Designing an antibody Fv against an Aeromonas antitermination protein

How does an antibody grip a surface where charged, water-loving side chains lie beside prolines and aromatic rings? This site on an antitermination protein from Aeromonas poses that problem across loops, strands and helices. Every structure and outcome here is predicted, and none rests on a binding measurement.

Target: MALKALAALAVQHFCRTVDTPGAACHPQFCRGRGVIRDLELSRLHGKVIDKTCRRCNGTGLRPIPGIQIRRAIEPLLGTLTRGEWERQWYPLYQAVLAWCHVQESEVEAFYKRVTAA

Starting Fv: VH: QVQLKESGPGLVAPSQSLSITCTVSGLSLTNSPLNWVRQPPGKGLEWLGMIPNGGDKYYNSTLKSRLSISKDNSKSQIFLKMNSLQTIDDARYYCVRQHQGDHYFDYWGQGTLVTVSA VL: QAVVTQESALTTSPGETVTLTCRSSTGADAGGPYVNWVQEKPDHLFTGLIGATSNRVPGVPARFSGSLIGDKAALTITGAQTEDEAIYFCALELPDYDVFGGGTKLTVL

Folding the sequences together gives this model.
């Protein structure tokens, strides 16, 4: 039951877009763009140069607070120690997210093969 | 168990370069970017920079011309180089994890003391 | 570059409530979206307390809380303990850099 709940949260978080309410990276950072303007390099080279937003790490999405995930699963597991959370449950959540990204990439590759011009 | 350990030269001659390595265990650098911070003797903390995924680099603007940060994800190491050291660069240098989702600075190394000998 | 200001020193007694503040030179938004709090004890022992203005690091005692009060960020210790005697830094998180305040020395007598 707890593994299913954790997996469901990870899939839900994977499916967020910048249009999902509250999901876009904060306006003072990249505002959902995943990048910010490198003002110094842009002036130096006379053209627009961007750099990866350090807050969202390029996703354009607010990182999900780990405490939010932990609070969602603790009702099913009981109170977790910091070690149990960091060594066991949080890595499992991250593995589900990674699996989702792999599935997305495989579907995109299949779609490109089927629709190739 | 998360551990961060800085390794540096201890003493550096004036005008020479500083190289510090932070070795990380218990974290993936891909998901846990680290920051460099220093504390001069008897003074407060100064943020030096960080490197997120994608290789772009963020530096303290007052030190930017002298700083270089890099990482090796496969060795779980992040590196700090600083050129043209002077006695004002005397400090304890730390690598620090900033939690991506919760933003706090929760894992600190012991720091490595760097002294610029005149 | 923004300047972050904290009280240089505060004194409290065990069991009392004390509030440390953190103000940004950039105005009424006490550091944009996020202020982080760190505790320093002897010998150079740093412990993260709060991230994103109000998110307590797991394992940090519940007596520590973070908030916004007006144009300042605040760290409140409800029922101070003698082991809370330390230096407390706030850090302002900005798009291009972080800035630490000068630190507040808290004495618990």
């Amino acid at each position: 039951m707890a593994l299913k709940a954790l997996a469901a949260l990870a899939v839900q978080h994977f499916c967020r877009t910048v249009d999902t309410p509250g999901a876009a990276c904060h306006p003072q950072f990249c505002r959902g763009r995943g990048v910010i303007r490198d003002l110094e390099l842009s002036r130096l080279h006379g053209k627009v140069i961007d750099k990866t937003c350090r807050r969202c790490n390029g996703t354009g999405l607010r990182p999900i607070p780990g405490i939010q995930i932990r609070r969602a699963i603790e009702p099913l597991l009981g109170t977790l120690t910091r070690g149990e959370w960091e060594r066991q449950w949080y890595p499992l959540y991250q593995a589900v997210l990674a699996w989702c990204h792999v599935q997305e990439s495989e579907v995109e590759a299949f779609y490109k093969r089927v629709t190739a011009a | 168990q998360v551990q961060l350990k800085e390794s540096g030269p201890g003493l550096v001659a004036p005008s020479q370069s500083l190289s510090i390595t932070c070795t990380v265990s218990g974290l993936s650098l891909t998901n846990s970017p680290l920051n460099w911070v220093r504390q001069p003797p008897g003074k407060g903390l100064e943020w030096l920079g960080m490197i997120p995924n994608g290789g772009d680099k963020y530096y303290n603007s007052t030190l930017k011309s002298r700083l270089s940060i890099s990482k090796d994800n496969s060795k779980s190491q992040i590196f700090l180089k600083m050129n043209s050291l002077q006695t004002i660069d005397d400090a304890r240098y730390y690598c620090v994890r900033q939690h991506q989702g919760d933003h706090y600075f929760d894992y600190w190394g012991q720091g490595t003391l760097v002294t610029v000998s005149a | 570059q923004a300047v972050v200001t904290q009280e240089s020193a505060l004194t409290t007694s065990p069991g009392e409530t004390v509030t440390l503040t953190c103000r940004s030179s950039t105005g009424a938004d006490a550091g944009g979206p996020y202020v982080n709090w760190v505790q320093e004890k002897p010998d150079h022992l740093f412990t993260g307390l709060i991230g994103a203005t109000s998110n307590r690091v797991p394992g940090v005692p519940a007596r520590f809380s973070g908030s916004l009060i007006g144009d300042k960020a605040a760290l409140t210790i409800t029922g101070a303990q003698t082991e809370d005697e330390a230096i407390y830094f706030c850090a302002l998180e900005l798009p291009d850099y972080d800035v630490f305040g000068g630190g507040t020395k808290l004495t618990v007598l």

Binder residues are marked VH or VL and numbered sequentially along each chain; unmarked residues belong to the target. Each candidate is made from, and compared with, the best design so far, initially the starting Fv.

1. VH Gly101 lightly brushes Pro63, Ile64 and Pro65. What does VH G101K do? Result: It is predicted to destabilize the complex severely, and no reliable binding geometry emerges. A charged side chain probably suits this nonpolar patch poorly.

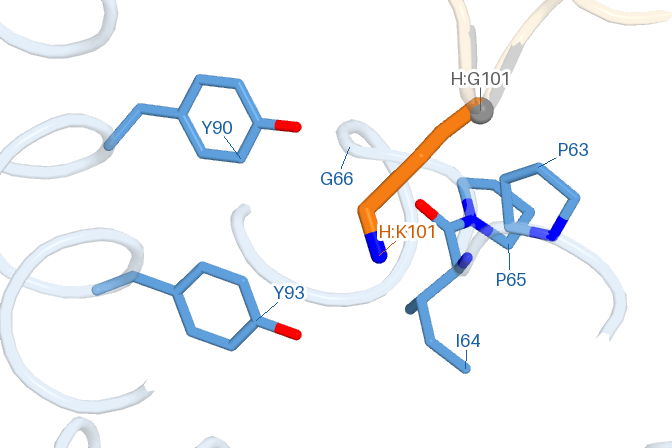
VH G101K overlaid on the earlier pose near target Pro63 to Gly66, with the old side chain gray, the new orange and target residues blue. The close-ups each come from a single predicted structure, whose polar contacts are dashed; only those that persist from model to model count as bonds in the text.

2. VH Tyr58 rests against Ile36, Lys51 and Arg54 and hydrogen-bonds to the Thr52 and Arg54 backbone. VL Glu93 touches Phe29 and forms a salt bridge with Arg55. What follows from VH Y58V and VL E93V? Result: The calculation strongly disfavors the pair and cannot place the Fv with confidence. Valine offers neither hydroxyl nor charge, so either loss could be responsible.

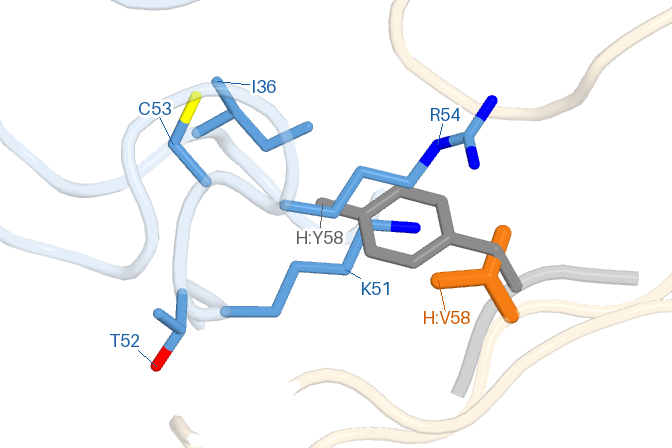
VH Y58V with target Ile36 and Lys51 to Arg54.

3. VH Pro33 grazes Asn57, VL Tyr34 contacts Phe29, VL Pro95 hydrogen-bonds to Arg54 through its backbone, and VL Asp98 pairs with Arg54's charge. How does VH P33N with VL Y34F/P95T/D98N fare? Result: Binding is predicted to strengthen, making this the best design so far. VL Phe34 meets His26, Gln28, Phe29 and Arg55, while VL Thr95 adds contact with Ile36 and a hydrogen bond to the Gln28 backbone. VL Asn98 hydrogen-bonds to Arg54, and VH Asn33 makes only glancing contact. A closer VL fit may explain the gain, though no substitution is isolated.

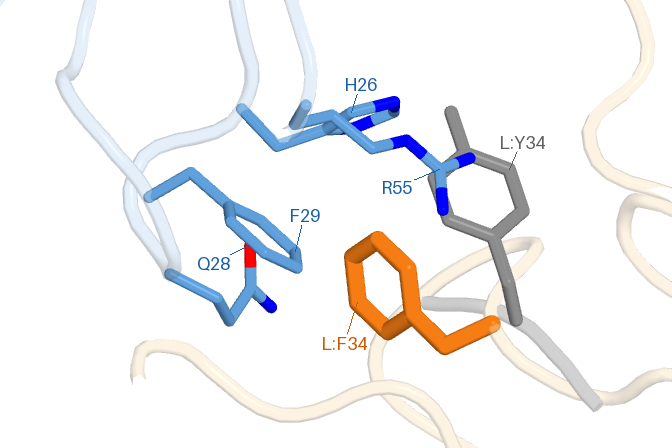
VL Y34F with target His26, Gln28, Phe29 and Arg55.

4. VL Thr95 now reaches Gln28 and Ile36. What happens when VL T95S removes its methyl group? Result: Predicted binding is essentially unchanged, and threonine stays. Serine gives up both contacts but touches Phe29 and keeps the backbone bond to Arg54, suggesting that the bond to Gln28 is dispensable.

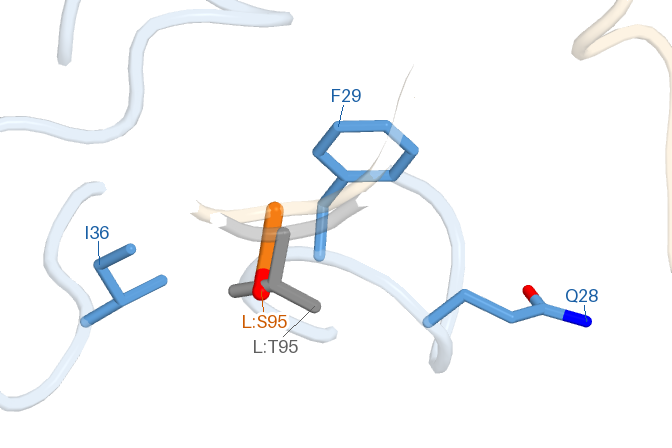
VL T95S with target Gln28, Phe29 and Ile36.

5. VH Pro52 lies against Arg54. VL Pro33 touches His26 and bonds through its backbone to Arg55, as VL Leu94 and VL Thr95 do to Arg54. What of VH P52Q with VL P33Q/L94M/T95Y? Result: The candidate is predicted to weaken binding greatly and yields no dependable model. Losing prolines may loosen the loops, or tyrosine may crowd the interface.

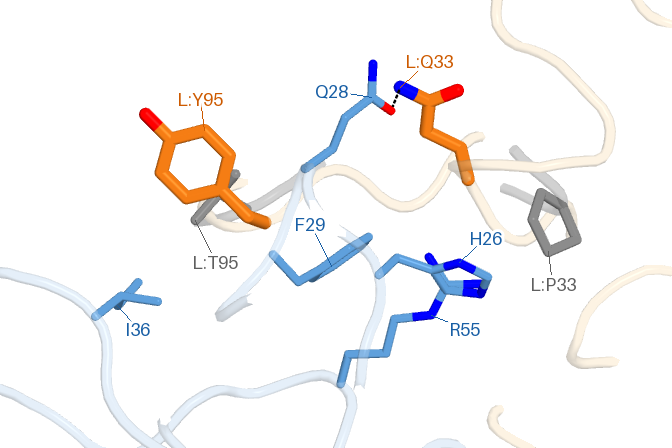
VL T95Y/P33Q with target His26, Gln28, Phe29, Ile36 and Arg55.

6. VL Asn98 hydrogen-bonds to Arg54. What does restoring the charge with VL N98D do? Result: The calculation has no real preference, so asparagine remains. The salt bridge returns, but its benefit may be offset by the cost of stripping water from aspartate.

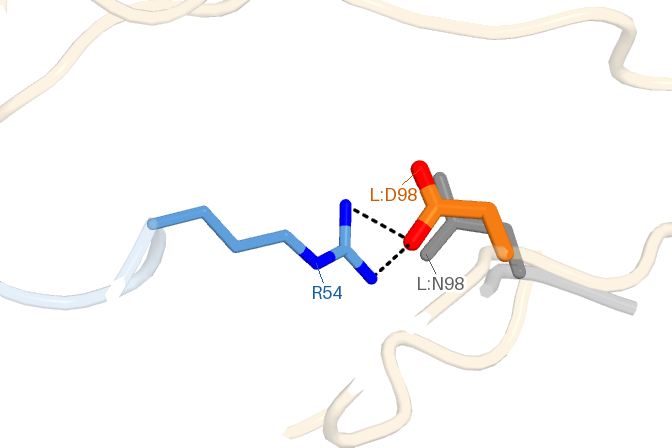
VL N98D with target Arg54.

7. VH Ser28 has no steady partner, VH Tyr58 holds the Lys51 to Arg54 stretch, VH Asp102 touches Pro65 and bonds to the Gly66 backbone, and VL Leu94 bonds to Arg54. How does VH S28K/Y58L/D102L with VL L94T compare? Result: A large destabilization of the complex is predicted, with its geometry left uncertain. Neither new leucine side chain can hydrogen-bond, a plausible cause.

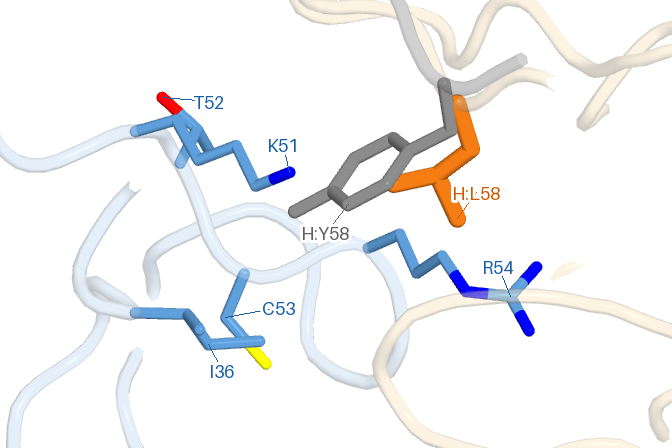
VH Y58L overlaid on the earlier pose beside target Ile36 and Lys51 to Arg54.

8. VH Gly26 skims Arg87, and VH Thr30 has no lasting contact. VH His103 and VH Tyr107 lie against and hydrogen-bond to Arg55 and Arg82, respectively. What does VH G26D/T30P/H103K/Y107L bring? Result: The calculation disfavors it. VH Lys103 bonds to the Arg55 backbone, VH Leu107 loses Arg82, and the other new residues make little or no contact. The lost bond, or placing lysine beside arginine, may be to blame.

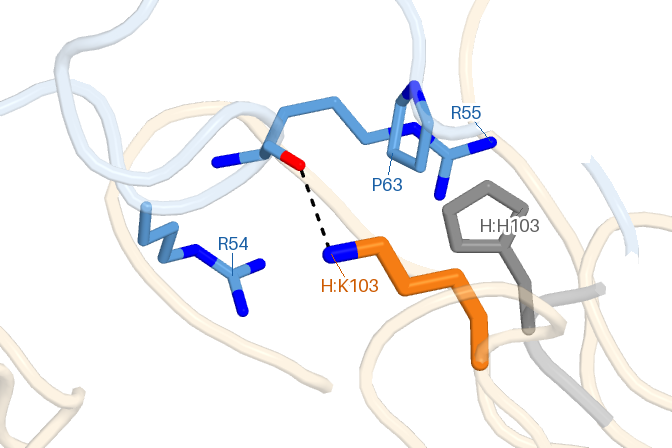
VH H103K with target Arg54, Arg55 and Pro63.

9. VH His99 leans on Tyr90, and VL Phe34 sits among His26, Gln28, Phe29 and Arg55. Where do VH H99D and VL F34Y lead? Result: Together they are predicted to weaken binding. VH Asp99 scarcely reaches Tyr90, VL Tyr34 retains only Arg55, and nearby VL backbone bonds to Gln28 and Arg55 disappear. The added hydroxyl may displace that loop.

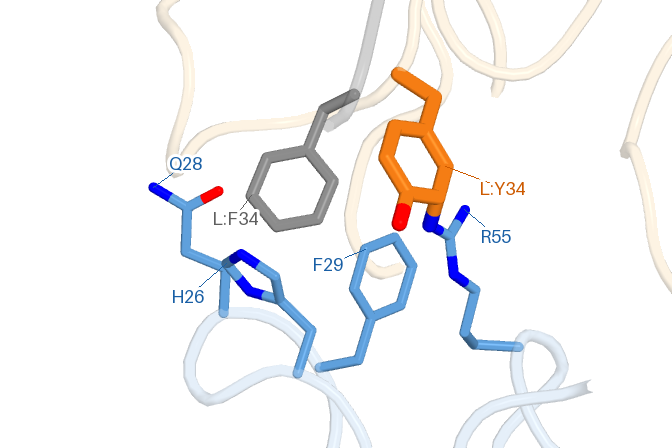
VL F34Y with target His26, Gln28, Phe29 and Arg55.

10. With VH His99 still against Tyr90, what does VH H99D do alone? Result: It is predicted to stabilize the complex and is carried forward. The aspartate has no steady target partner, so contacts do not explain the gain. The comparison does implicate VL F34Y in the previous loss.

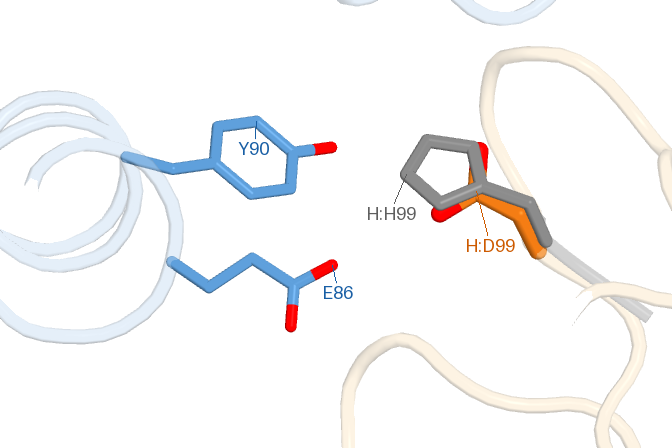
VH H99D with target Glu86 and Tyr90.

11. VH Gly101 still only brushes Pro63 to Pro65, while VL Thr95 contacts Gln28, Ile36 and Arg54. How do VH G101L and VL T95V fare? Result: The calculation favors the pair, which becomes the best design so far. VH Leu101 nestles against Pro63 and Tyr90, and VL Val95 against Phe29 and Ile36, keeping its backbone bond to Arg54. VH Leu27 and VH Asn31 also gain contacts with Glu86 and Tyr90, respectively. Burial of nonpolar surface is the likely benefit, though each substitution's share is unknown.

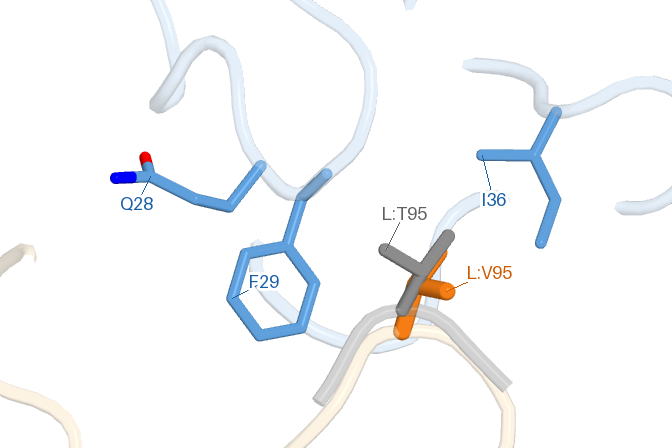
VL T95V with target Gln28, Phe29 and Ile36.

12. VH Asn53 makes only faint contact with Asn57. What does VH N53H change? Result: Predicted stability stays about level, and the substitution is not kept. Histidine finds no steady partner, while VH Asn33 picks up a hydrogen bond to Asn57. This position appears peripheral.

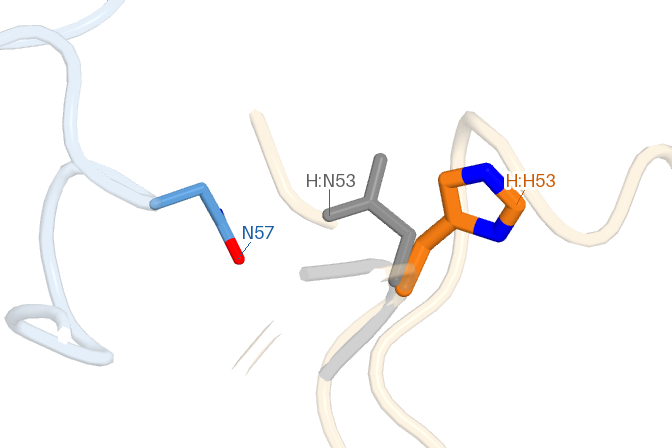
VH N53H with target Asn57.

13. VH Asn53 skims Asn57, VH Asp99 now hydrogen-bonds to Tyr90, VL Leu94 bonds to Arg54, and VL Asp96 forms a salt bridge with Lys51. What comes of VH N53H/D99Y with VL L94A/D96Y? Result: Predicted binding weakens sharply. VH Tyr99 bonds to Trp85, VL Tyr96 reaches Ile36, Arg37 and Leu39, VL Ala94 keeps the backbone bond, and VH His53 stays free. However, the salt bridge is gone, and VH Met50 and VH Tyr58 lose interactions with Arg54. The new contacts apparently cannot repay those losses.

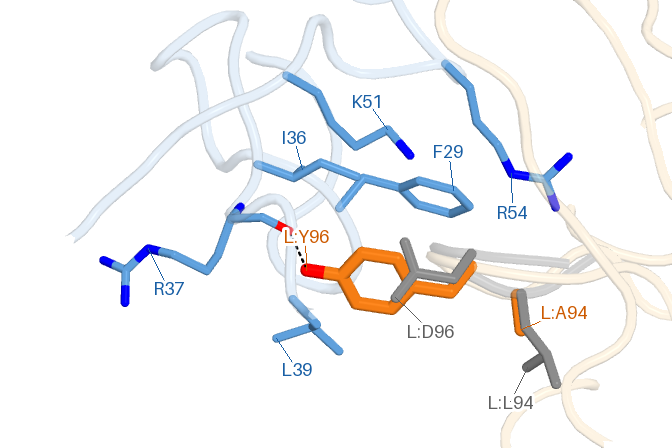
VL D96Y/L94A with target Phe29, Ile36, Arg37, Leu39, Lys51 and Arg54.

14. VH Gln100 touches Asn57, VH Asp102 bonds to Gly66, and VH Tyr107 to Arg82. VL Glu93 now forms salt bridges with Arg54 and Arg55. What about VH Q100I/D102Y/Y107R with VL E93W? Result: This candidate is heavily disfavored by the calculation, which finds no trustworthy arrangement. Removing acids and adding arginine probably spoils the charge match with this basic site.

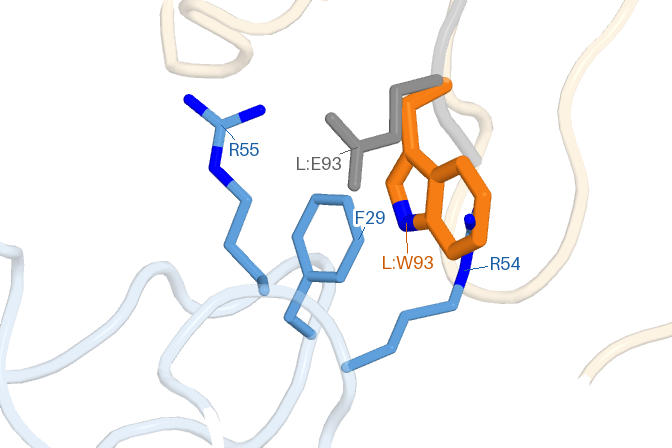
VL E93W overlaid on the earlier pose near target Phe29, Arg54 and Arg55.

15. VH Gln100 contacts Asn57, VH Leu101 covers Pro63 and Tyr90, VL Val95 meets Phe29 and Ile36, and VL Tyr97 bonds through its backbone to Arg54. How does VH Q100V/L101R with VL V95I/Y97G perform? Result: The complex is predicted to be far less stable, and its new contacts cannot be read reliably. Arginine at VH 101 echoes the earlier lysine, although glycine could also slacken the VL loop.

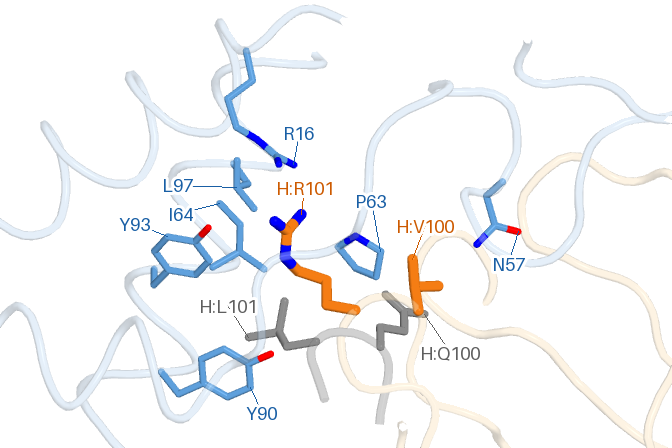
VH L101R/Q100V with target Asn57, Pro63, Ile64, Tyr90 and Tyr93.

16. VH Gln100 lies against Asn57, and the VL Gly31 backbone bonds to Gln28. What is the effect of VH Q100H and VL G31L? Result: The calculation is largely indifferent, and neither is retained. VH His100 preserves the Asn57 contact, while VL Leu31 loses Gln28 and VH Tyr58 loses part of its hold. New contacts from VH Asn33 to Asn57 and VH Tyr107 to Glu86 may compensate.

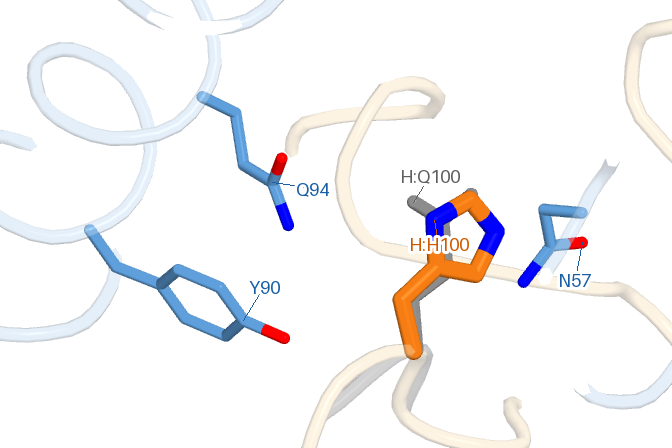
VH Q100H with target Asn57, Tyr90 and Gln94.

17. VH Gln100 meets Asn57, while VL Glu93, VL Leu94 and VL Val95 engage Arg54 and, between them, Phe29, Ile36 and Arg55. What does VH Q100H with VL E93W/L94W/V95Q do? Result: Much weaker binding is predicted, without a credible bound structure. Since VH Q100H was tolerated before, the VL substitutions are the likelier cause, removing an acid and adding bulk.

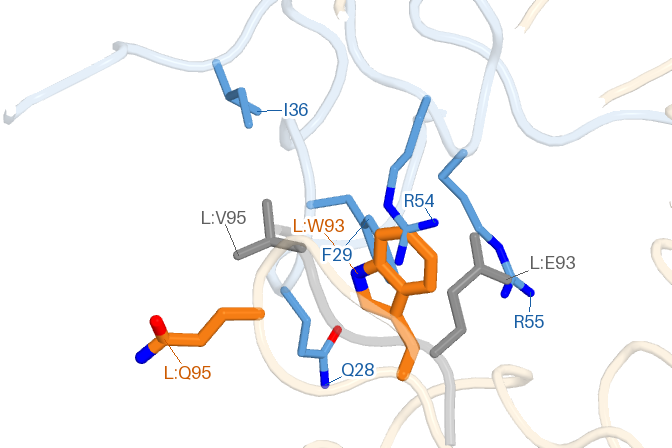
VL E93W/V95Q overlaid on the earlier pose near target Gln28, Phe29, Ile36, Arg54 and Arg55.

The overall best is candidate 11, carrying VH P33N/H99D/G101L and VL Y34F/P95V/D98N. It is predicted to bind far more strongly than the starting Fv, with a confidently modelled interface.

Final Fv: VH: QVQLKESGPGLVAPSQSLSITCTVSGLSLTNSNLNWVRQPPGKGLEWLGMIPNGGDKYYNSTLKSRLSISKDNSKSQIFLKMNSLQTIDDARYYCVRQDQLDHYFDYWGQGTLVTVSA VL: QAVVTQESALTTSPGETVTLTCRSSTGADAGGPFVNWVQEKPDHLFTGLIGATSNRVPGVPARFSGSLIGDKAALTITGAQTEDEAIYFCALELVDYNVFGGGTKLTVL

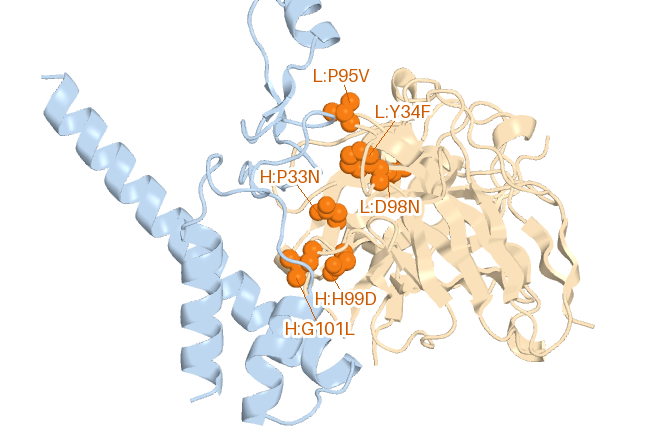
The final complex, with the target pale blue, the binder pale orange and side chains that differ from the start as orange spheres.

What does this target want? The predictions favor a polar network around Lys51, Arg54 and Arg55: acids at VL 93 and VL 96, tyrosine at VH 58, backbone hydrogen bonds from the third VL loop, and either asparagine or aspartate at VL 98. They also favor nonpolar side chains beside it: phenylalanine at VL 34 and, as a pair, valine at VL 95 against Phe29 and Ile36 and leucine at VH 101 against Pro63 and Tyr90. Aspartate is preferred to histidine at VH 99, and the best model keeps VH Asp102, VH His103 and VH Tyr107 bonded to Gly66, Arg55 and Arg82.

The calculations argue against positive charge at VH 101 and a hydroxyl on the ring at VL 34. They also discourage replacing the interface acids or VH Tyr58 with hydrophobic residues and putting bulky aromatics at VL 93 to 96, though those warnings come from combined substitutions.